Engineer: What surface of the target does this minibinder cover?

Analyst: It covers a patch of strands and loops, plus the edge of a helix and the C-terminal tail, on an aldehyde-activating protein from Alphaproteobacteria, possibly just one domain of it. The structures and binding changes here are all computed, not measured.

Engineer: The target sequence is MTRKAHCCCGACSIEVEGDPVLNAVCHCGNCKRRTGSAFGWSAYFADERVTARAGDFGLYEITGANPQQRWFCAACGTTLLWKADAWPARTGVAGGCFTEIPLPEPTATVSNNGRCAWLGLPGDWRTAL

The starting binder is NMKKVAEEFSPTALRLIRARVPGGEKLTDEELVEKYARMQLGPSPDPEFDAQIVLAQVPHEYQ

Computed backbone of the complex, before any changes:
């Protein structure tokens, strides 16, 4: 199944084939700051499942102990995808940006020490602190 | 097979995890990954799934 994630303005998109290898919600401070939301939805695909990328992306490069690259729409600022040296064979994609053909429900929730106290999630998700 | 699972961890991921595990400098990669997964997730019938969860968490926690 082919799915497209796109930015707020529609100028940038990423196309994937199949389901993510990991479909997770993350409560760490960095995910909250990146999204301006209670958590980030991080969908990881095998790199070979990322079949297209379109539009003019800016790059936010994180250097230091945990190198990463975040690609965002140069026009509207939506972060669509990221790569990290820590998991080099995978591409992270913003799960909420798949609005036409949505992703399946997440299977995991991570960094739960940061979870907002008012947020409840399904109990059958694999839970990491 | 924890050796096979540990091989999916990049040198960057292993270095970051080793720094967070008590006594991690004395552990093999296989021992390190198993211990860290137990710390983060608890007992698991699916070590391959747990390894992916740990790998996904590392990029987000260590910025």
């Amino acid at each position: 199944m082919t799915r497209k994630a796109h930015c707020c303005c529609g100028a940038c998109s990423i196309e994937v084939e199949g389901d993510p290898v990991l479909n997770a919600v993350c409560h760490c401070g960095n995910c909250k700051r990146r999204t301006g939301s209670a958590f980030g939805w991080s969908a990881y695909f095998a790199d070979e499942r990322v079949t297209a990328r379109a539009g003019d992306f800016g790059l936010y490069e994180i250097t230091g102990a945990n190198p990463q690259q975040r690609w965002f729409c140069a026009a509207c600022g939506t972060t669509l995808l990221w790569k990290a040296d820590a998991w080099p064979a995978r591409t992270g994609v913003a799960g909420g940006c798949f609005t036409e053909i949505p992703l399946p429900e997440p299977t995991a929730t991570v960094s739960n020490n940061g979870r907002c106290a008012w947020l409840g999630l399904p109990g059958d998700w694999r839970t990491a602190l | 097979n924890m050796k096979k699972v540990a091989e999916e961890f990049s040198p960057t991921a292993l270095r970051l995890i080793r720094a967070r595990v008590p006594g991690g400098e004395k552990l093999t990669d296989e021992e390190l990954v198993e211990k860290y997964a137990r710390m983060q997730l608890g007992p698991s019938p699916d070590p391959e799934f747990d390894a992916q969860i740990v790998l996904a968490q590392v990029p987000h926690e260590y910025q």

Relative to that binder, is A6S/S44D/Q52P tighter or looser?

Analyst: Far looser, by prediction, with no reliable docking. Binder Ala6 has no steady contact and Ser44 only grazes target Arg126, while Gln52, in helix 4, rests on target Trp87. Proline may disrupt that helix, but the mutations aren't separated.

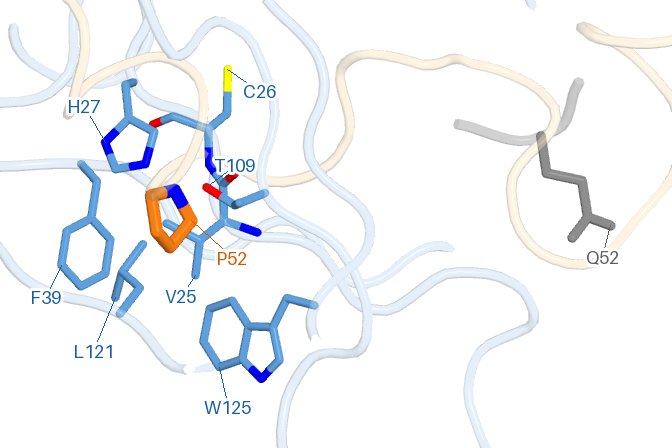
Q52P laid onto the earlier pose near target Val25, Cys26 and His27, with the old side chain gray, the new one orange and target residues blue. The close-ups each come from a single predicted structure, whose polar contacts are dashed; the description keeps to bonds found in a majority of the models.

Engineer: I'm worried S10W/P43Q/Y62N might wreck binding. Should I be?

Analyst: Yes, binding is predicted to worsen greatly, and no pose is convincing. All three replace binder loop residues that hydrogen-bond to the target: Ser10 to the backbone of Asp85 and Ala86, Pro43 to Arg126, and Tyr62 to Asn66. Any could be responsible.

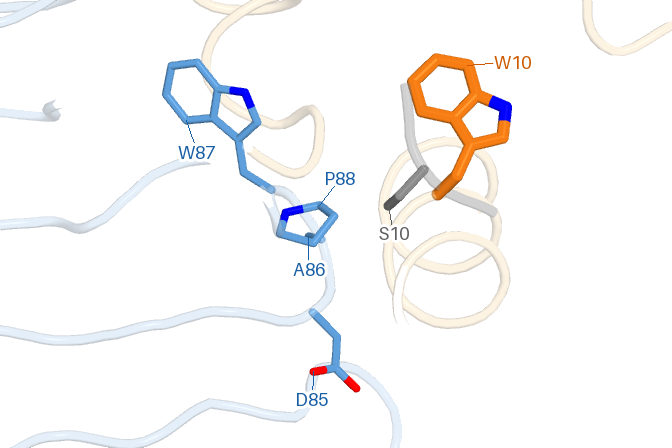
S10W laid onto the earlier pose beside target Asp85, Ala86, Trp87 and Pro88.

Engineer: Evaluate the effect of L16M on affinity.

Analyst: Predicted affinity falls sharply, and the binder has no dependable placement. Its Leu16, in helix 2, lies against target Ala65 and Asn66. Branched leucine may fit better than flexible methionine, though those contacts hardly explain so large a loss.

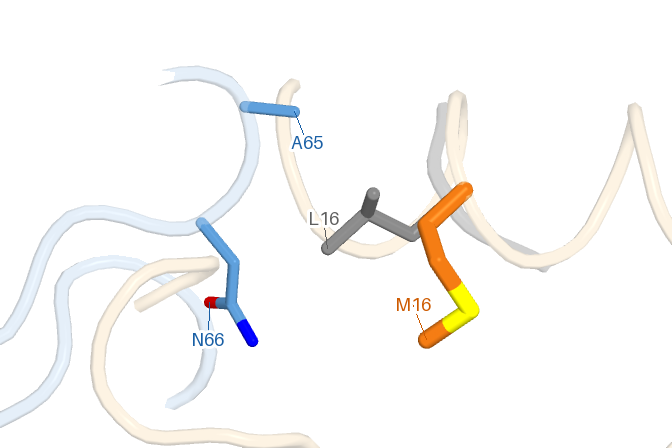
L16M laid onto the earlier pose beside target Ala65 and Asn66.

Engineer: Does L55Y make a tighter or a looser binder?

Analyst: Neither; predicted affinity is about the same. Leucine and tyrosine at this helix 4 position both lean on target Trp87, so the larger ring seems to add nothing. The starting binder remains the working design.

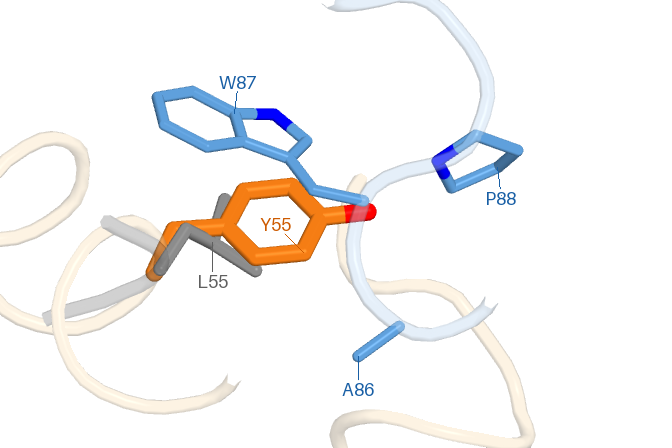
L55Y beside target Ala86, Trp87 and Pro88.

Engineer: Should I worry about S44N?

Analyst: No, it seems to leave predicted binding alone. Like serine, asparagine in this binder loop only brushes target Arg126, so the swap probably has little to act on.

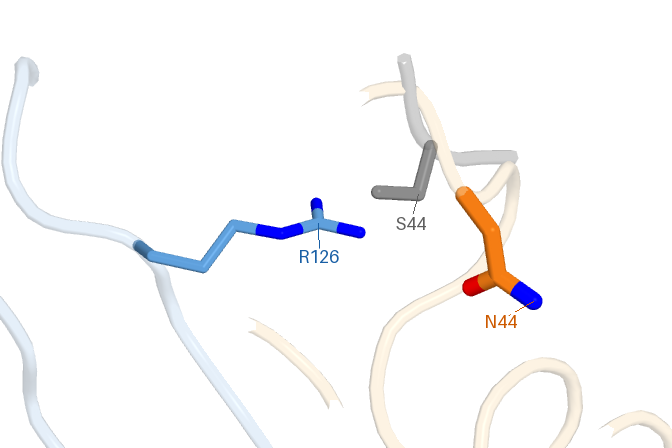
S44N near target Arg126.

Engineer: What does L41F/L55I/P59A do to affinity?

Analyst: Predicted affinity rises greatly, and this becomes the working design. In binder helix 3, Phe41 loses leucine's backbone hydrogen bond to target Arg126 but covers Thr127 as well as Arg126 and Ala128. A flat ring may suit that strand. In helix 4, Ile55 keeps the contact with target Trp87. Ala59 keeps proline's backbone bond to target Gln68, gives up Asn66 and Ala84, and may steady the helix. No single mutation can take the credit.

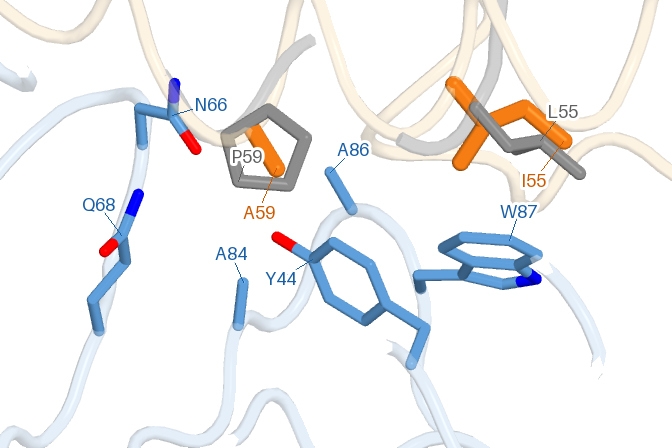
P59A and L55I near target Tyr44, Gln68, Ala84 and Trp87.

Engineer: Against that new working design, is P43I/D50Q/Q57N tighter or looser?

Analyst: Much looser, as modelled. Binder Ile43 loses proline's backbone bond to target Arg126, and neutral Gln50 only touches that arginine, where aspartate forms a salt bridge. Binder Asn57 gains a hydrogen bond to target Ser111. The weakened hold on Arg126 is a plausible cause.

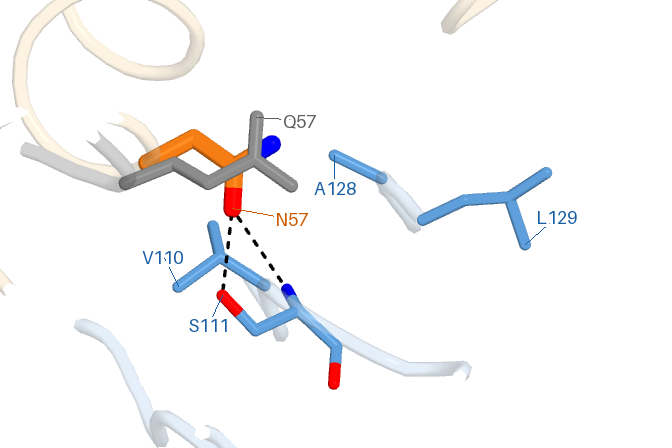
Q57N near target Val110, Ser111, Ala128 and Leu129.

Engineer: Could S10W alone wreck binding?

Analyst: Yes, the prediction is far worse. Tryptophan spreads over target Asp85, Ala86 and Pro88, but serine's hydrogen bond to the Ala86 backbone is gone. This target loop appears to favor a small polar partner over bulk.

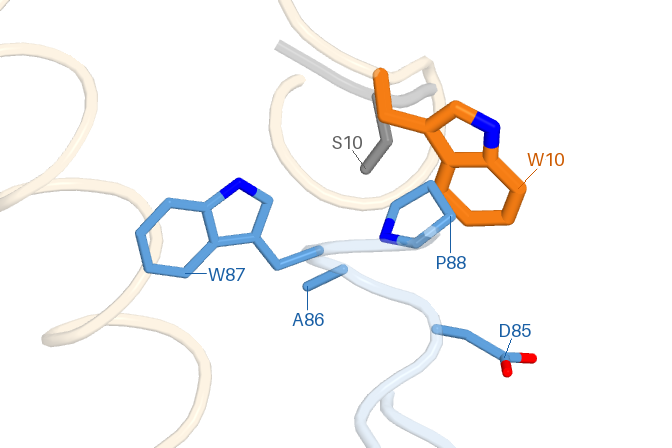
S10W against target Asp85, Ala86, Trp87 and Pro88.

Engineer: How does A59L affect affinity?

Analyst: Predicted affinity decreases. Leucine reaches target Tyr44, Ala84 and Trp87 and adds a backbone bond to Asn66. However, binder Ala56 loses target Trp87, and binder Val58 loses its own bond to Asn66. The extra bulk may displace its helix neighbors.

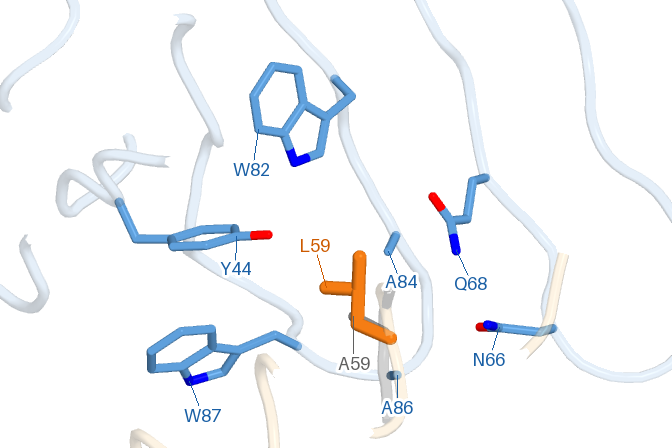
A59L among target Tyr44, Asn66, Gln68, Ala84 and Trp87.

Engineer: And A59S, tighter or looser?

Analyst: Neither; computed affinity roughly matches the working design. Serine keeps alanine's backbone bond to target Gln68 and adds one to Asn66. Taken with leucine, that suggests size matters more here than polarity.

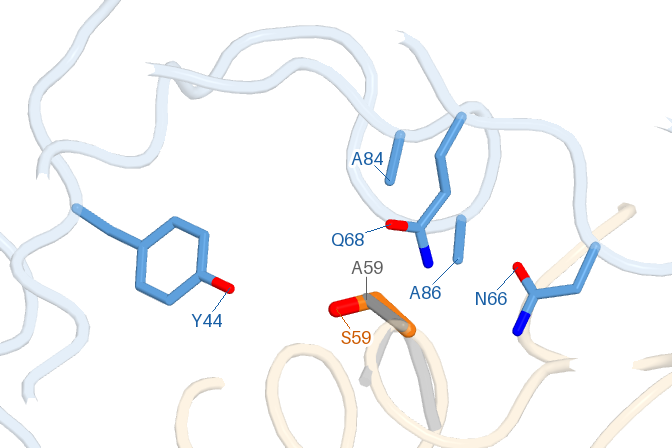
A59S near target Tyr44, Asn66, Gln68 and Ala84.

Engineer: I'm uneasy about F41Y/D50S/A56G. Should I be?

Analyst: Yes, predicted binding drops steeply. Binder Tyr41 keeps target Thr127 and Ala128 but loses Arg126, and Ser50 reduces the salt bridge with that arginine to a hydrogen bond. Binder Gly56 largely gives up alanine's packing on target Tyr44 and Trp87, and may loosen helix 4. This round can't apportion the damage.

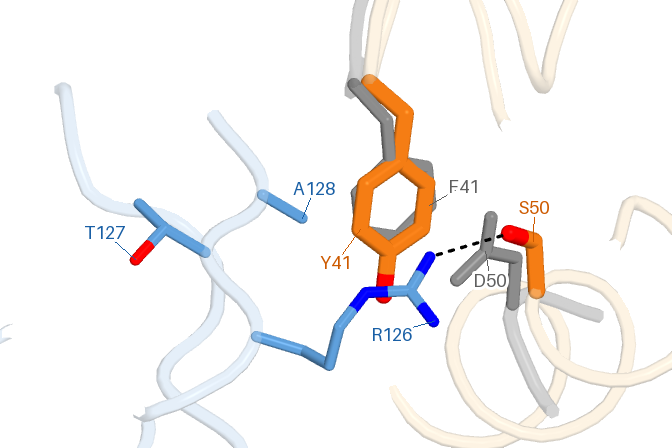
F41Y and D50S beside target Arg126, Thr127 and Ala128.

Engineer: Evaluate A56M.

Analyst: It has no discernible effect on predicted affinity. Methionine keeps alanine's contacts with target Tyr44 and Trp87 and reaches Leu22, Ala24 and Val110. Meanwhile binder His60 loses target Cys26 and Ser42, so gains and losses may cancel.

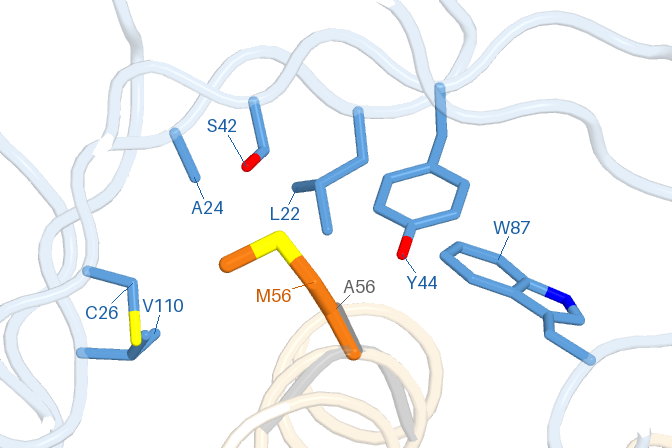
A56M among target Leu22, Ala24, Tyr44, Trp87 and Val110.

Engineer: Is Q40I/F49Y/Q57S a tighter or a looser binder?

Analyst: It's predicted to be far looser. Binder Ile40 touches target Ala128 but loses glutamine's backbone-to-backbone bond with Leu129. Binder Tyr49 stays on target Arg126, reaches Leu22 and hydrogen-bonds to Thr107, where phenylalanine simply packs. Binder Ser57 settles on target Val110, which glutamine only skims. Losing the hold on the target's tail may matter, but that isn't isolated.

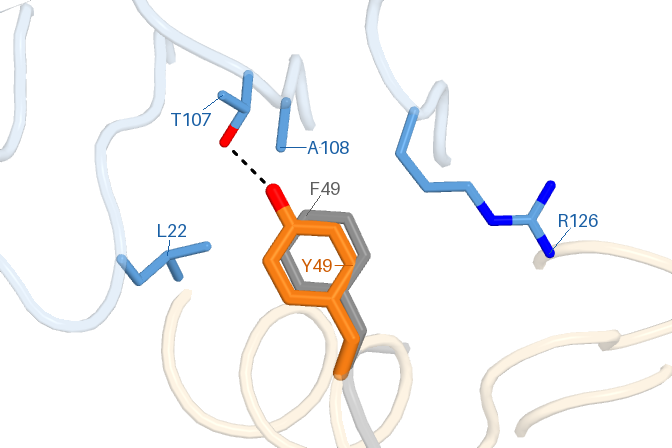
F49Y near target Leu22, Thr107, Ala108 and Arg126.

Engineer: Is E61D a risk to binding?

Analyst: No, predicted binding hardly moves. In the binder's end loop, glutamate touches target Cys28 and hydrogen-bonds to Ser111. The shorter aspartate gives up both for a backbone bond to target Asn66, so those contacts look replaceable.

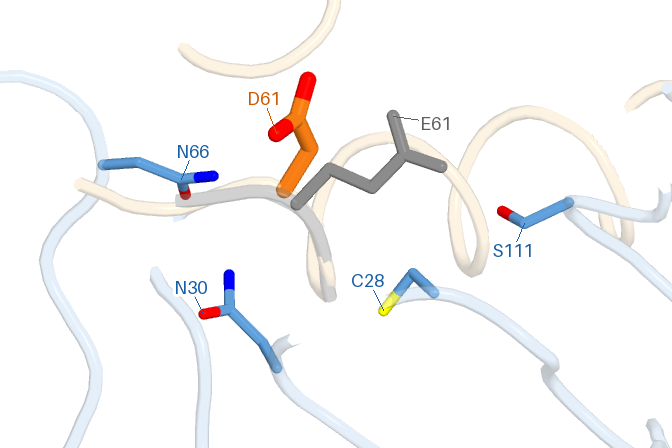
E61D near target Cys28, Asn30, Asn66 and Ser111.

Engineer: What is the effect of D50S by itself?

Analyst: Predicted affinity decreases sharply. Serine in helix 4 still hydrogen-bonds to target Arg126, but the salt bridge goes, as does binder Pro43's backbone bond to that arginine. The negative charge seems important, consistent with both earlier rounds that remove it.

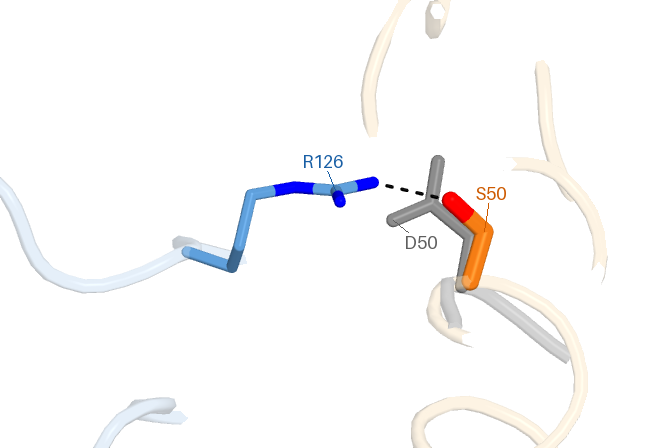
D50S beside target Arg126.

Engineer: Does A13R/L16R/V58I bind more tightly or more loosely?

Analyst: Far more loosely in the prediction, with no trustworthy pose. Binder Ala13 and Leu16 sit against target Ala86 and Asn66, respectively, and Val58's backbone bonds to Asn66. Long, charged arginines may crowd helix 2 off those loops, though V58I could contribute.

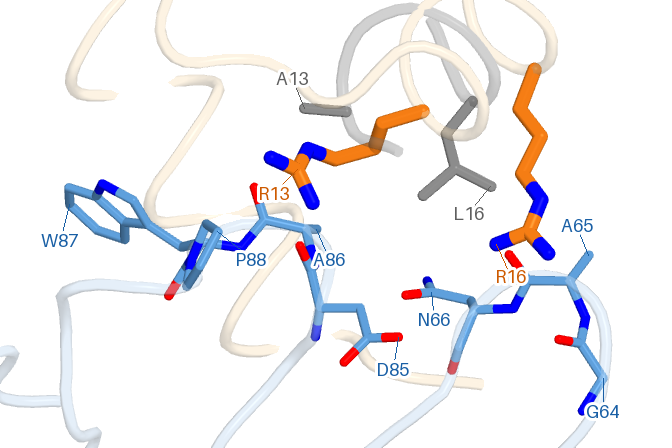
A13R and L16R laid onto the earlier pose near target Ala65, Asn66, Asp85 and Ala86.

Engineer: Should T12N/M39A/Q40S worry me?

Analyst: Yes, binding is expected to be much weaker. Binder Asn12 trades threonine's packing on target Asp85 and Ala86 for a hydrogen bond to Asp85, while binder Ser10 and Arg15 lose their bonds to the target backbone at Ala86 and Ala65. In helix 3, Ala39 drops a faint contact with target Leu129, and Ser40 loses the backbone bond to it. Either region could account for the decline.

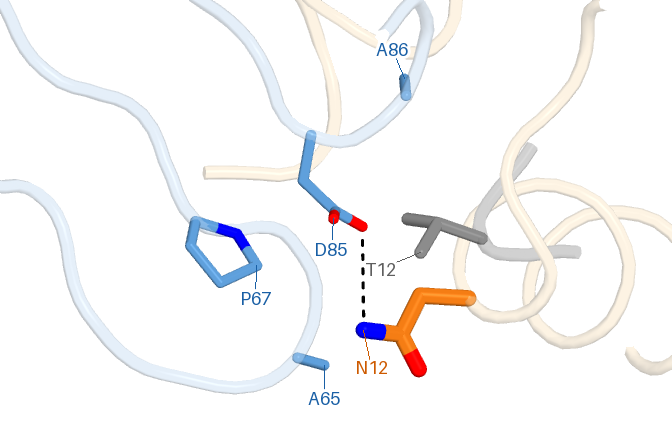
T12N near target Ala65, Pro67, Asp85 and Ala86.

Engineer: Evaluate Q52F/I53D/Y62H.

Analyst: Computed affinity falls a long way. Binder Phe52 adds target Val21 and Leu22 to its Trp87 contact. Binder Asp53 gains a salt bridge to target Arg126 but abandons isoleucine's nonpolar packing on Ala108 and Val110. Binder His62 keeps target Asn30 and Ile62, yet loses tyrosine's contacts with Asn66 and Gln68 and its hydrogen bonds to Asn30 and Arg70. Those losses may jointly outweigh the gains.

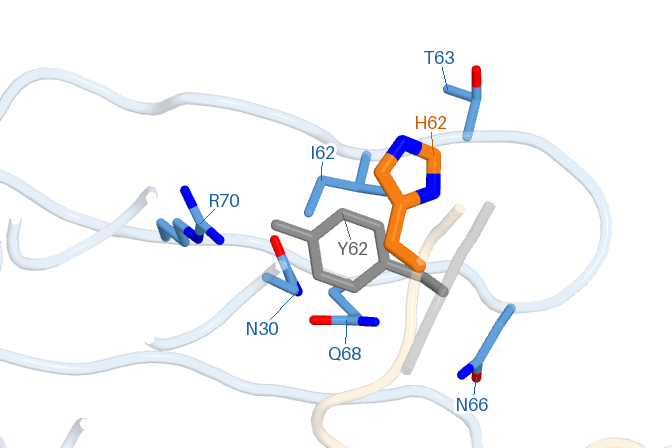
Y62H near target Asn30, Ile62, Asn66, Gln68 and Arg70.

Engineer: Is P43R tighter or looser than the working design?

Analyst: Tighter, by prediction, so it's carried forward. Arginine in this binder loop makes the same backbone hydrogen bond to target Arg126 as proline. The contacts don't explain the gain.

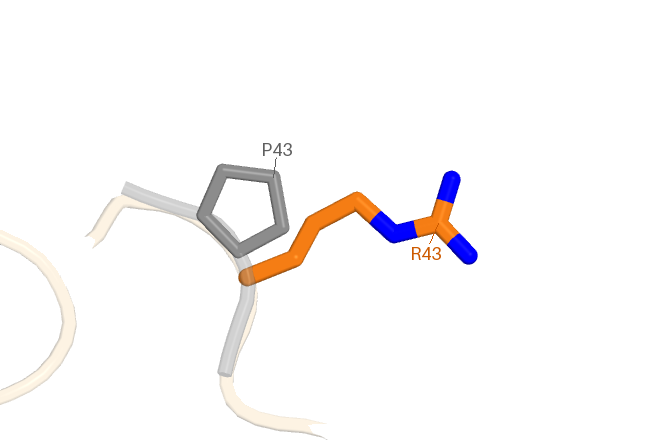
P43R, with no target residue close enough to be drawn.

Engineer: Which design comes out best overall?

Analyst: The one carrying L41F/P43R/L55I/P59A, predicted to bind far better than the start, with a confidently modelled interface. Its sequence is NMKKVAEEFSPTALRLIRARVPGGEKLTDEELVEKYARMQFGRSPDPEFDAQIVIAQVAHEYQ

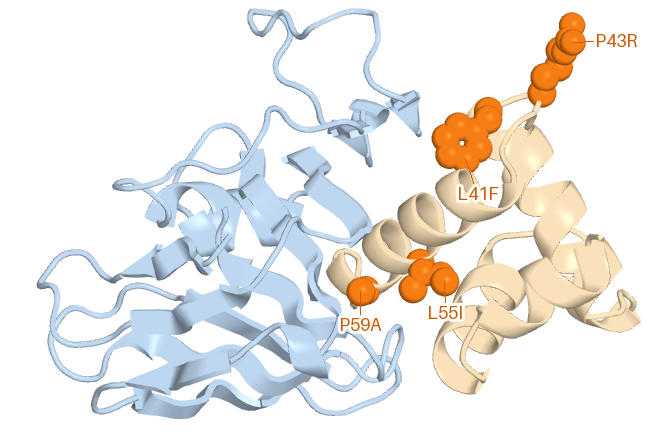
The whole final complex, with the target pale blue, the binder pale orange and side chains that differ from the start as orange spheres.

Engineer: So what does this target want from a binder?

Analyst: The predictions favor surrounding target Arg126 with a negative charge from binder Asp50, a backbone bond from position 43, where arginine is preferred, and nonpolar packing from Phe41, Phe49 and Ile53. Along the target's loops, they favor small, polar Ser10 and branched Leu16 on the binder, and a small residue at 59.

The best model also has binder Ile55 and Ala56 on target Trp87, His60 against target Cys26, Cys31 and Tyr44, Tyr62 bonded to target Arg70, and Gln40 holding the target's tail. Their individual worth is less certain. Binder positions 44, 55, 56 and 61 each tolerate a swap without predicted gain.

The predictions argue against neutralizing binder Asp50, replacing Leu16 even with methionine, or adding bulk at 10 or 59. Touching more of this target doesn't by itself improve predicted binding.